Side-chain swaps in a nanobody modelled against a GIY-YIG nuclease

The target is a GIY-YIG nuclease family protein from Chitinophagaceae.

Target sequence: MPHYVYILQSLSTGRYYAGETADVSVRLSKHNSRSTTSTRYGVPWRVIHVILCETKKIALQLEKQIKKRGISRWLFDQGVAS

Starting nanobody (numbered sequentially, not by an antibody scheme): DVQLQESGGGLVQAGGSLRLSCAASGSISSFFEVGWWRQAPGKEREFVARINRYGNTKLADSVKGRFTISIDSAENTLALQMNRLKPEDTAVYYCFALNVRLYWGQGTQVTVSS

In silico complex, binder last:
């Protein structure tokens, strides 16, 4: 079952958020409805990066990797302009 | 809506090569990630290769050293070069493009005869 790792950037604060989901559009809508405590104060958010993973296990491992490195540093490693 | 069209499939002898192409109705560089999955008869679709908009690639272990994924920006196409093909590579190959939605092509058949 495919799963996604996604990275958001707050349009209001410039902060990053990383997560995993089965459906990026649904998850983004939940973040932007202020229903998620960790992202409520940075609304609105936009998606700046998405990775398709073969399994949820792979997506969770990658998300952990990104968070351990630091989201902004990881994005810099990938060549993503901030 | 994004439309993807694969081409380049066919019948090839084991040890041979094929190059698959995927044309997109929109700019390929606008997607976060593009790539290939494949599905053999009676099996679930499996990952083959991906490339993101920044040039980072990943290939499945089963195809590393044999397959190469690339983007031709001038032609706006995604390519999969498949070398040293094996009968177990026989499958329908689907290109995909990913922004906040996942788009799939219709698939192209690759058949590798022994």

All structures and binding effects described here are computed predictions, not measurements.

Trial 1. Computed for R50→W, N52→D and L102→F together: much weaker binding than the starting design. In that design, binder CDR2 residues R50 and N52 only graze the target, while CDR3 residue L102 rests on target Y4 and L52. The variant has no reliable pose, and the loss cannot be assigned to any one swap.

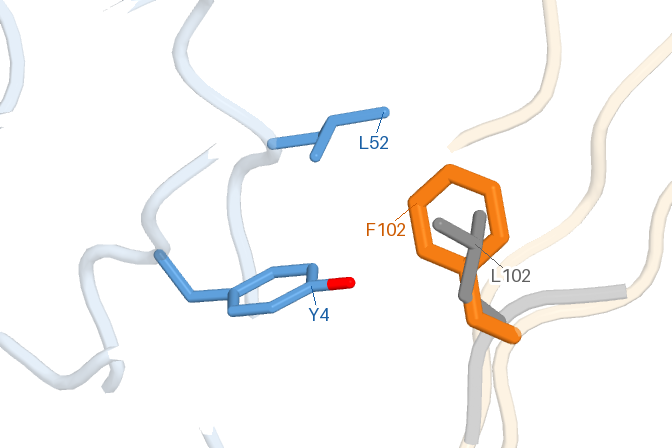
L102→F beside target Y4 and L52, with the variant overlaid on the earlier pose (old side chain gray, new orange, target residues blue). The close-ups each come from a single predicted structure, whose polar contacts are dashed; the text follows the consensus of the predictions, so the two can differ.

Trial 2. The interaction between the target and the variant carrying L102→F alone is predicted to suffer. No dependable pose emerges. Phenylalanine is hydrophobic like leucine, but its broad, rigid ring may fit poorly against target strand residues Y4 and L52.

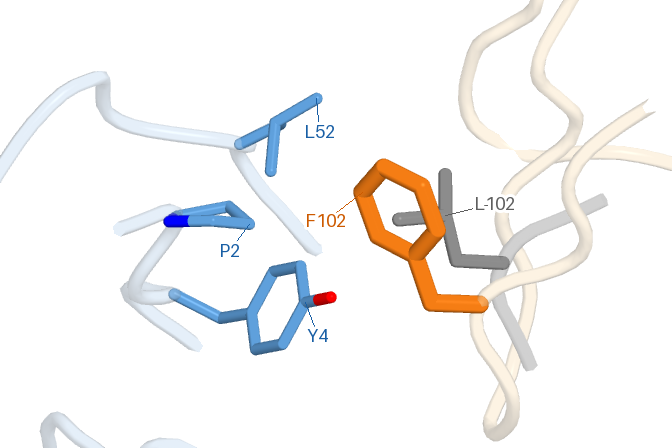
L102→F with target P2, Y4 and L52.

Trial 3. If F32→P, E33→N and L98→I are tested together, they are expected to fall far behind the starting design. In CDR1, binder F32 covers the target strand from V47 to V50, and E33 contacts target I51 and hydrogen-bonds to the L52 backbone. Binder L98, in CDR3, lies against target Y4, V50, I51 and L52. The variant cannot be placed with confidence, perhaps because three residues facing the same strand change shape at once.

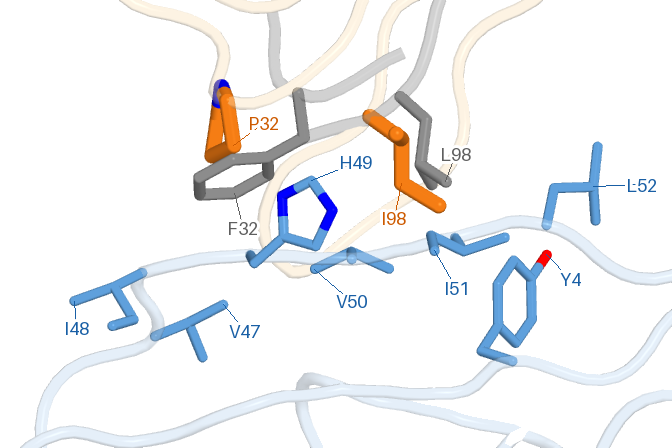
L98→I and F32→P with target Y4 and V47 to L52.

Trial 4. In the model, the R101→K variant seems to bind about as strongly as the starting design. Binder R101, in CDR3, just brushes target S25, and lysine makes no persistent contact. Keeping the positive charge at this peripheral position appears to change little, and the swap is not retained.

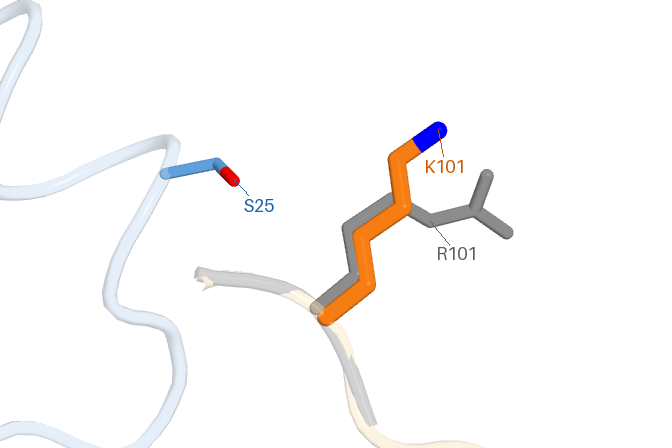
R101→K near target S25.

Trial 5. The variant with S30→R and L98→V shows better predicted binding and becomes the best design so far. Binder position 30, in CDR1, has no lasting target contact before or after. The shorter V98 keeps target Y4 and V50 but gives up I51 and L52. Binder R50 now settles against target I51, while binder E33 loses its hydrogen bond to the target L52 backbone. These contacts do not explain the gain, and neither swap can be credited alone.

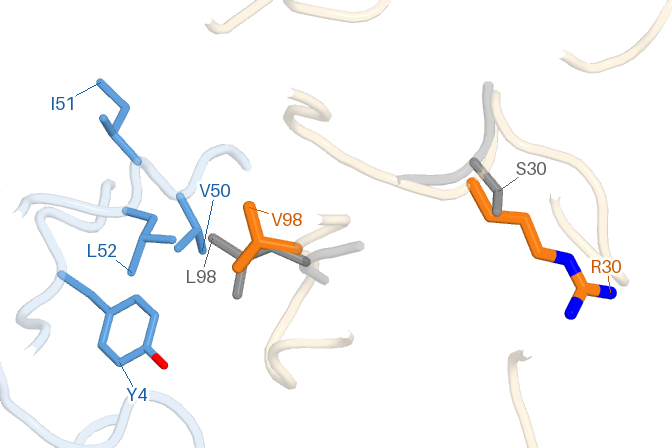
L98→V and S30→R with target Y4, V50, I51 and L52.

Trial 6. Computed for R50→Y: much weaker binding than the best design so far. Binder R50 lies against target I51, and with tyrosine there the model finds no convincing pose. The site may depend on arginine's combination of reach, flexibility and a broad charged tip.

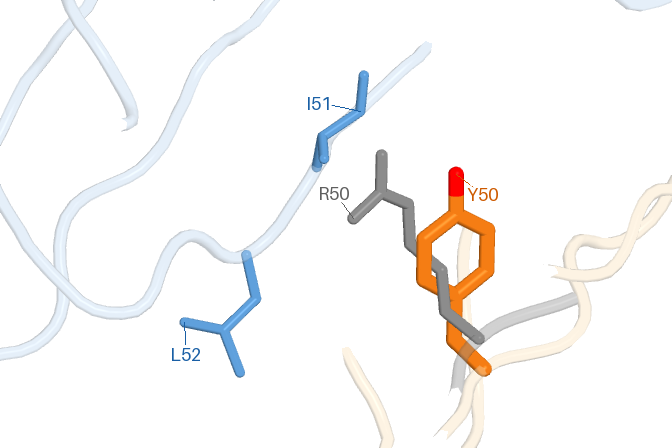
R50→Y with target I51 and L52.

Trial 7. The interaction between the target and the N52→V variant is predicted to suffer badly. Binder N52 hydrogen-bonds to the backbone of target Q78 in the best design so far. Valine is nonpolar and branches close to the main chain, which may be unsuitable beside this polar part of the target. The resulting pose is unreliable.

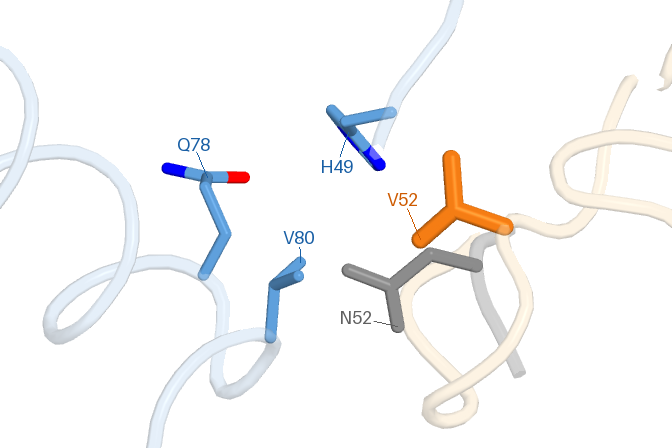
N52→V with target H49, Q78 and V80.

Trial 8. If N99→V is tested, it should come out far behind the best design so far. Binder N99, in CDR3, only skims target V50, yet the variant has no trustworthy pose. So faint a contact does not account for the loss, and the asparagine may instead help shape the loop.

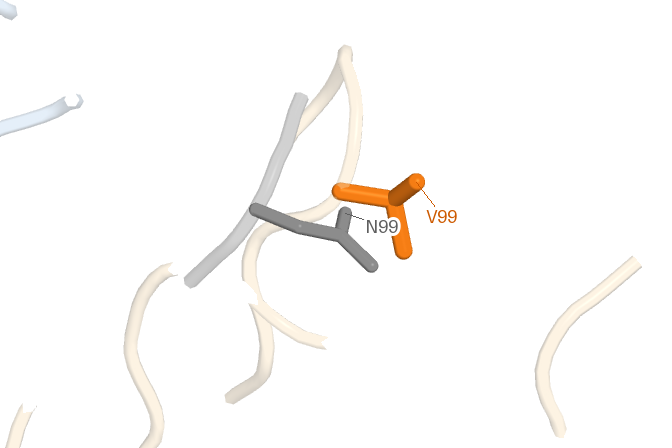
N99→V, with no target residue close enough to be drawn.

Trial 9. The N52→Q variant seems, by prediction, to bind less strongly than the best design so far. Glutamine loses the hydrogen bond to the target Q78 backbone and only grazes H49, V50, I51 and Q78. Binder E33 regains its bond to the target L52 backbone, but binder W37, R50 and N56 lose their packing against target C53, I51 and Q78, respectively. One extra methylene appears enough to unsettle the surrounding fit.

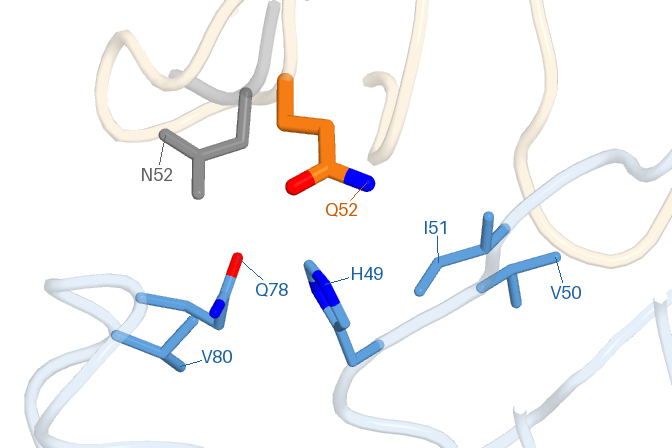
N52→Q with target H49, V50, I51, Q78 and V80.

Trial 10. The variant with F32→D, N56→D and F96→V shows poorer predicted binding, in a different pose. Binder position 32 leaves the target's V47 to V50 stretch and forms a salt bridge with target R73. Position 56, in CDR2, loses target Q78, and position 96, in CDR3, moves from target L52 to F76. Removing two aromatic rings may release the nanobody from the strand, and the new salt bridge does not appear to compensate.

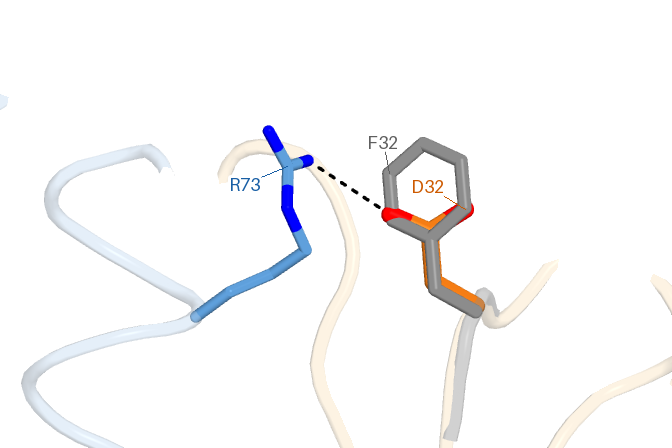
F32→D with target R73, the old binder overlaid on the new pose.

Trial 11. Computed for V100→M: tighter binding, making this the best design so far. Binder V100, in CDR3, contacts target V24 and V47. Methionine keeps both and also reaches target helix residues S25 and L28. Its longer, flexible, nonpolar side chain probably fills the space between helix and strand more fully.

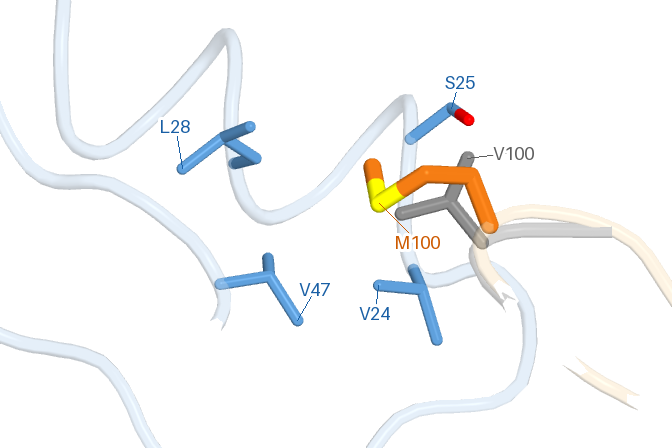
V100→M with target V24, S25, L28 and V47.

Trial 12. The interaction between the target and the variant with R50→K and L102→M is predicted to suffer greatly. Binder K50 scarcely reaches target I51, against which arginine packed. Binder M102 keeps target Y4 and L52 and adds P2 and a backbone hydrogen bond to Y4. Elsewhere, binder N56 replaces N52 in bonding to the target Q78 backbone, and binder V98 gains target L52. However, binder E33 loses a hydrogen bond to target H49, and W37 loses target C53. Added contacts thus need not improve a design, though the two swaps' effects cannot be separated.

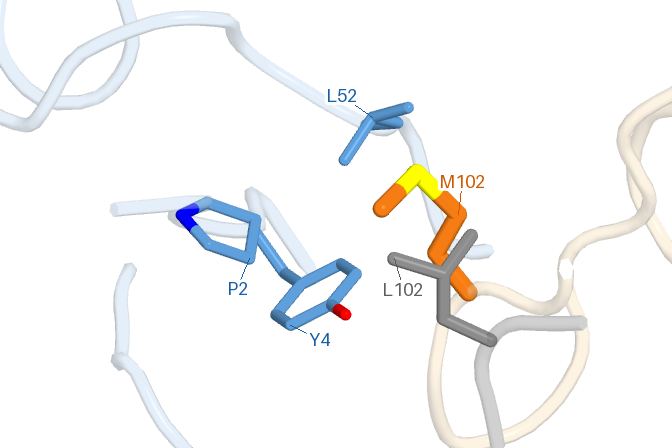
L102→M with target P2, Y4 and L52.

Trial 13. If E33→Q, N52→D and V98→L are tested together, they are expected to come out ahead of the best design so far, and all three are carried forward. Binder Q33 keeps target I51 and trades glutamate's hydrogen bond to H49 for one to the L52 backbone. Binder D52 gives up the target Q78 backbone and rests on H49, while restored L98 recovers target I51 and L52.

Nearby, binder R50 gains a salt bridge with target E54, binder Y54 meets target H49, and binder N56 bonds to the target Q78 backbone. Binder W37 and W104 lose target C53 and L52, respectively, and binder F47 loses its backbone bond to target E54. Better polar pairing and fuller coverage of the strand may outweigh these losses, but no single swap is shown to be responsible.

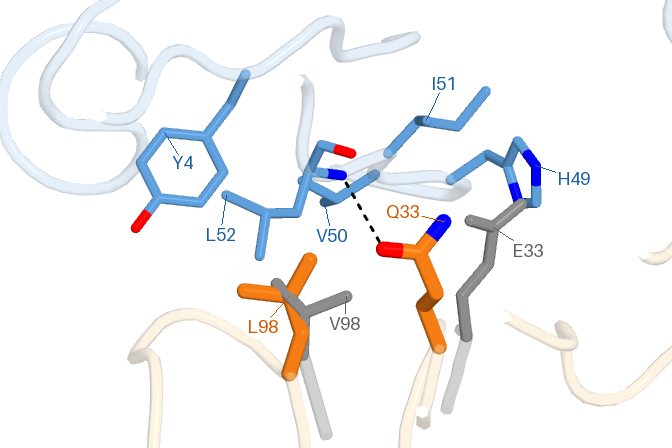
E33→Q and V98→L with target Y4 and H49 to L52.

Trial 14. In the model, the variant with F32→N, Q33→T and L102→A seems to bind far less strongly than the best design so far. No credible pose remains. All three binder side chains shrink, which probably strips packing from target V47 to L52 and puts the L52 backbone out of reach of binder position 33.

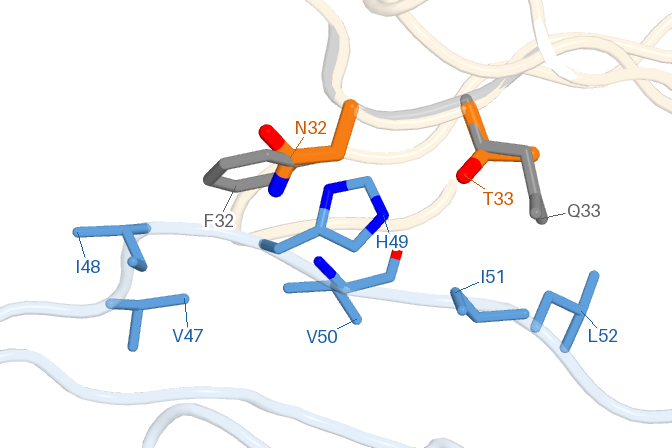
F32→N and Q33→T with target V47 to L52, the variant overlaid on the earlier pose.

Trial 15. The variant with R50→I, R53→W and K58→N shows much poorer predicted binding, and its placement is uncertain. In the best design so far, binder R50 hydrogen-bonds to the target L52 backbone and pairs with target E54; isoleucine can do neither. Binder R53 and K58 only brush target I48 and E54, respectively. Losing R50 is a plausible cause, although CDR2 sheds three positive charges at once.

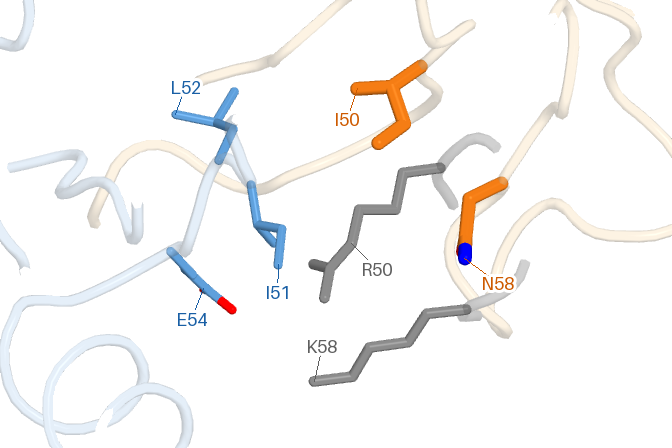
R50→I and K58→N with target I51, L52 and E54.

Trial 16. Computed for F32→H with Q33→F: much weaker binding than the best design so far, with no well-defined pose. Histidine offers a smaller, more polar ring to target V47 to V50. Phenylalanine at binder position 33 adds bulk beside target I51 and lacks glutamine's hydrogen-bonding group. Either change could be responsible.

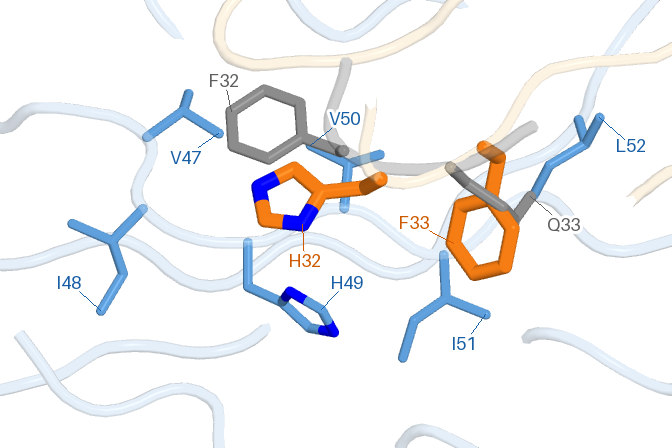
F32→H and Q33→F with target V47 to L52.

Trial 17. The interaction between the target and the variant with F32→G and F96→K is predicted to suffer severely. Glycine removes the binder ring covering target V47 to V50, and lysine puts a charge where binder F96 meets target L52. The model yields no secure pose, consistent with a need for nonpolar packing along this strand.

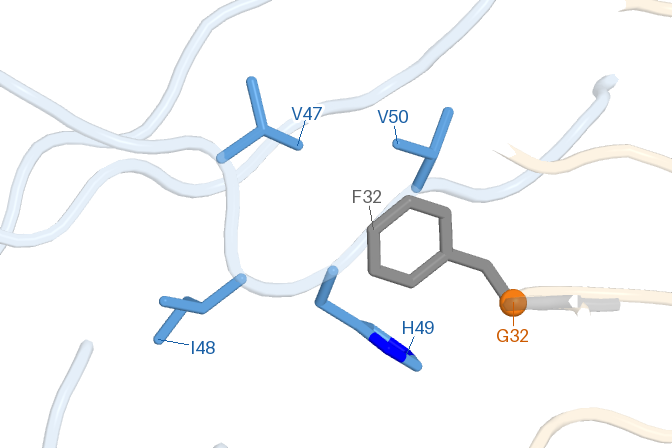
F32→G with target V47 to V50, the variant overlaid on the earlier pose.

The best design overall comes from trial 13 and carries S30→R, E33→Q, N52→D and V100→M, with position 98 back at leucine. It is predicted to bind far better than the start, with moderate confidence in its interface.

Final nanobody: DVQLQESGGGLVQAGGSLRLSCAASGSISRFFQVGWWRQAPGKEREFVARIDRYGNTKLADSVKGRFTISIDSAENTLALQMNRLKPEDTAVYYCFALNMRLYWGQGTQVTVSS

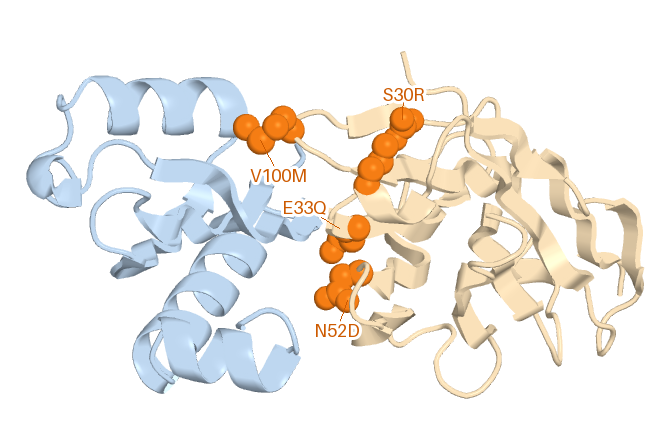
The final complex, with the target pale blue, the binder pale orange and side chains that differ from the start as orange spheres.

The predictions favor nonpolar coverage of target Y4 and the V47 to L52 strand by binder F32, F96, L98 and L102, with valine also tolerated at 98. Framework W37 and F47 extend this coverage to target E54. A long, flexible, nonpolar side chain at binder position 100 is favored for reaching the target helix at V24 and S25, and methionine there is the only swap that gives a gain on its own.

The favored polar partners are binder Q33 and R50 for the target L52 backbone, R50 also for target E54, and N56 for target Q78, with binder Y54 covering target H49, G79 and V80. Binder position 52 appears to need a short polar side chain, asparagine or aspartate. The predictions disfavor valine or glutamine there, valine at 99 and phenylalanine at 102. Every variant replacing binder F32 or R50 also fares worse, although only R50→Y is tested alone.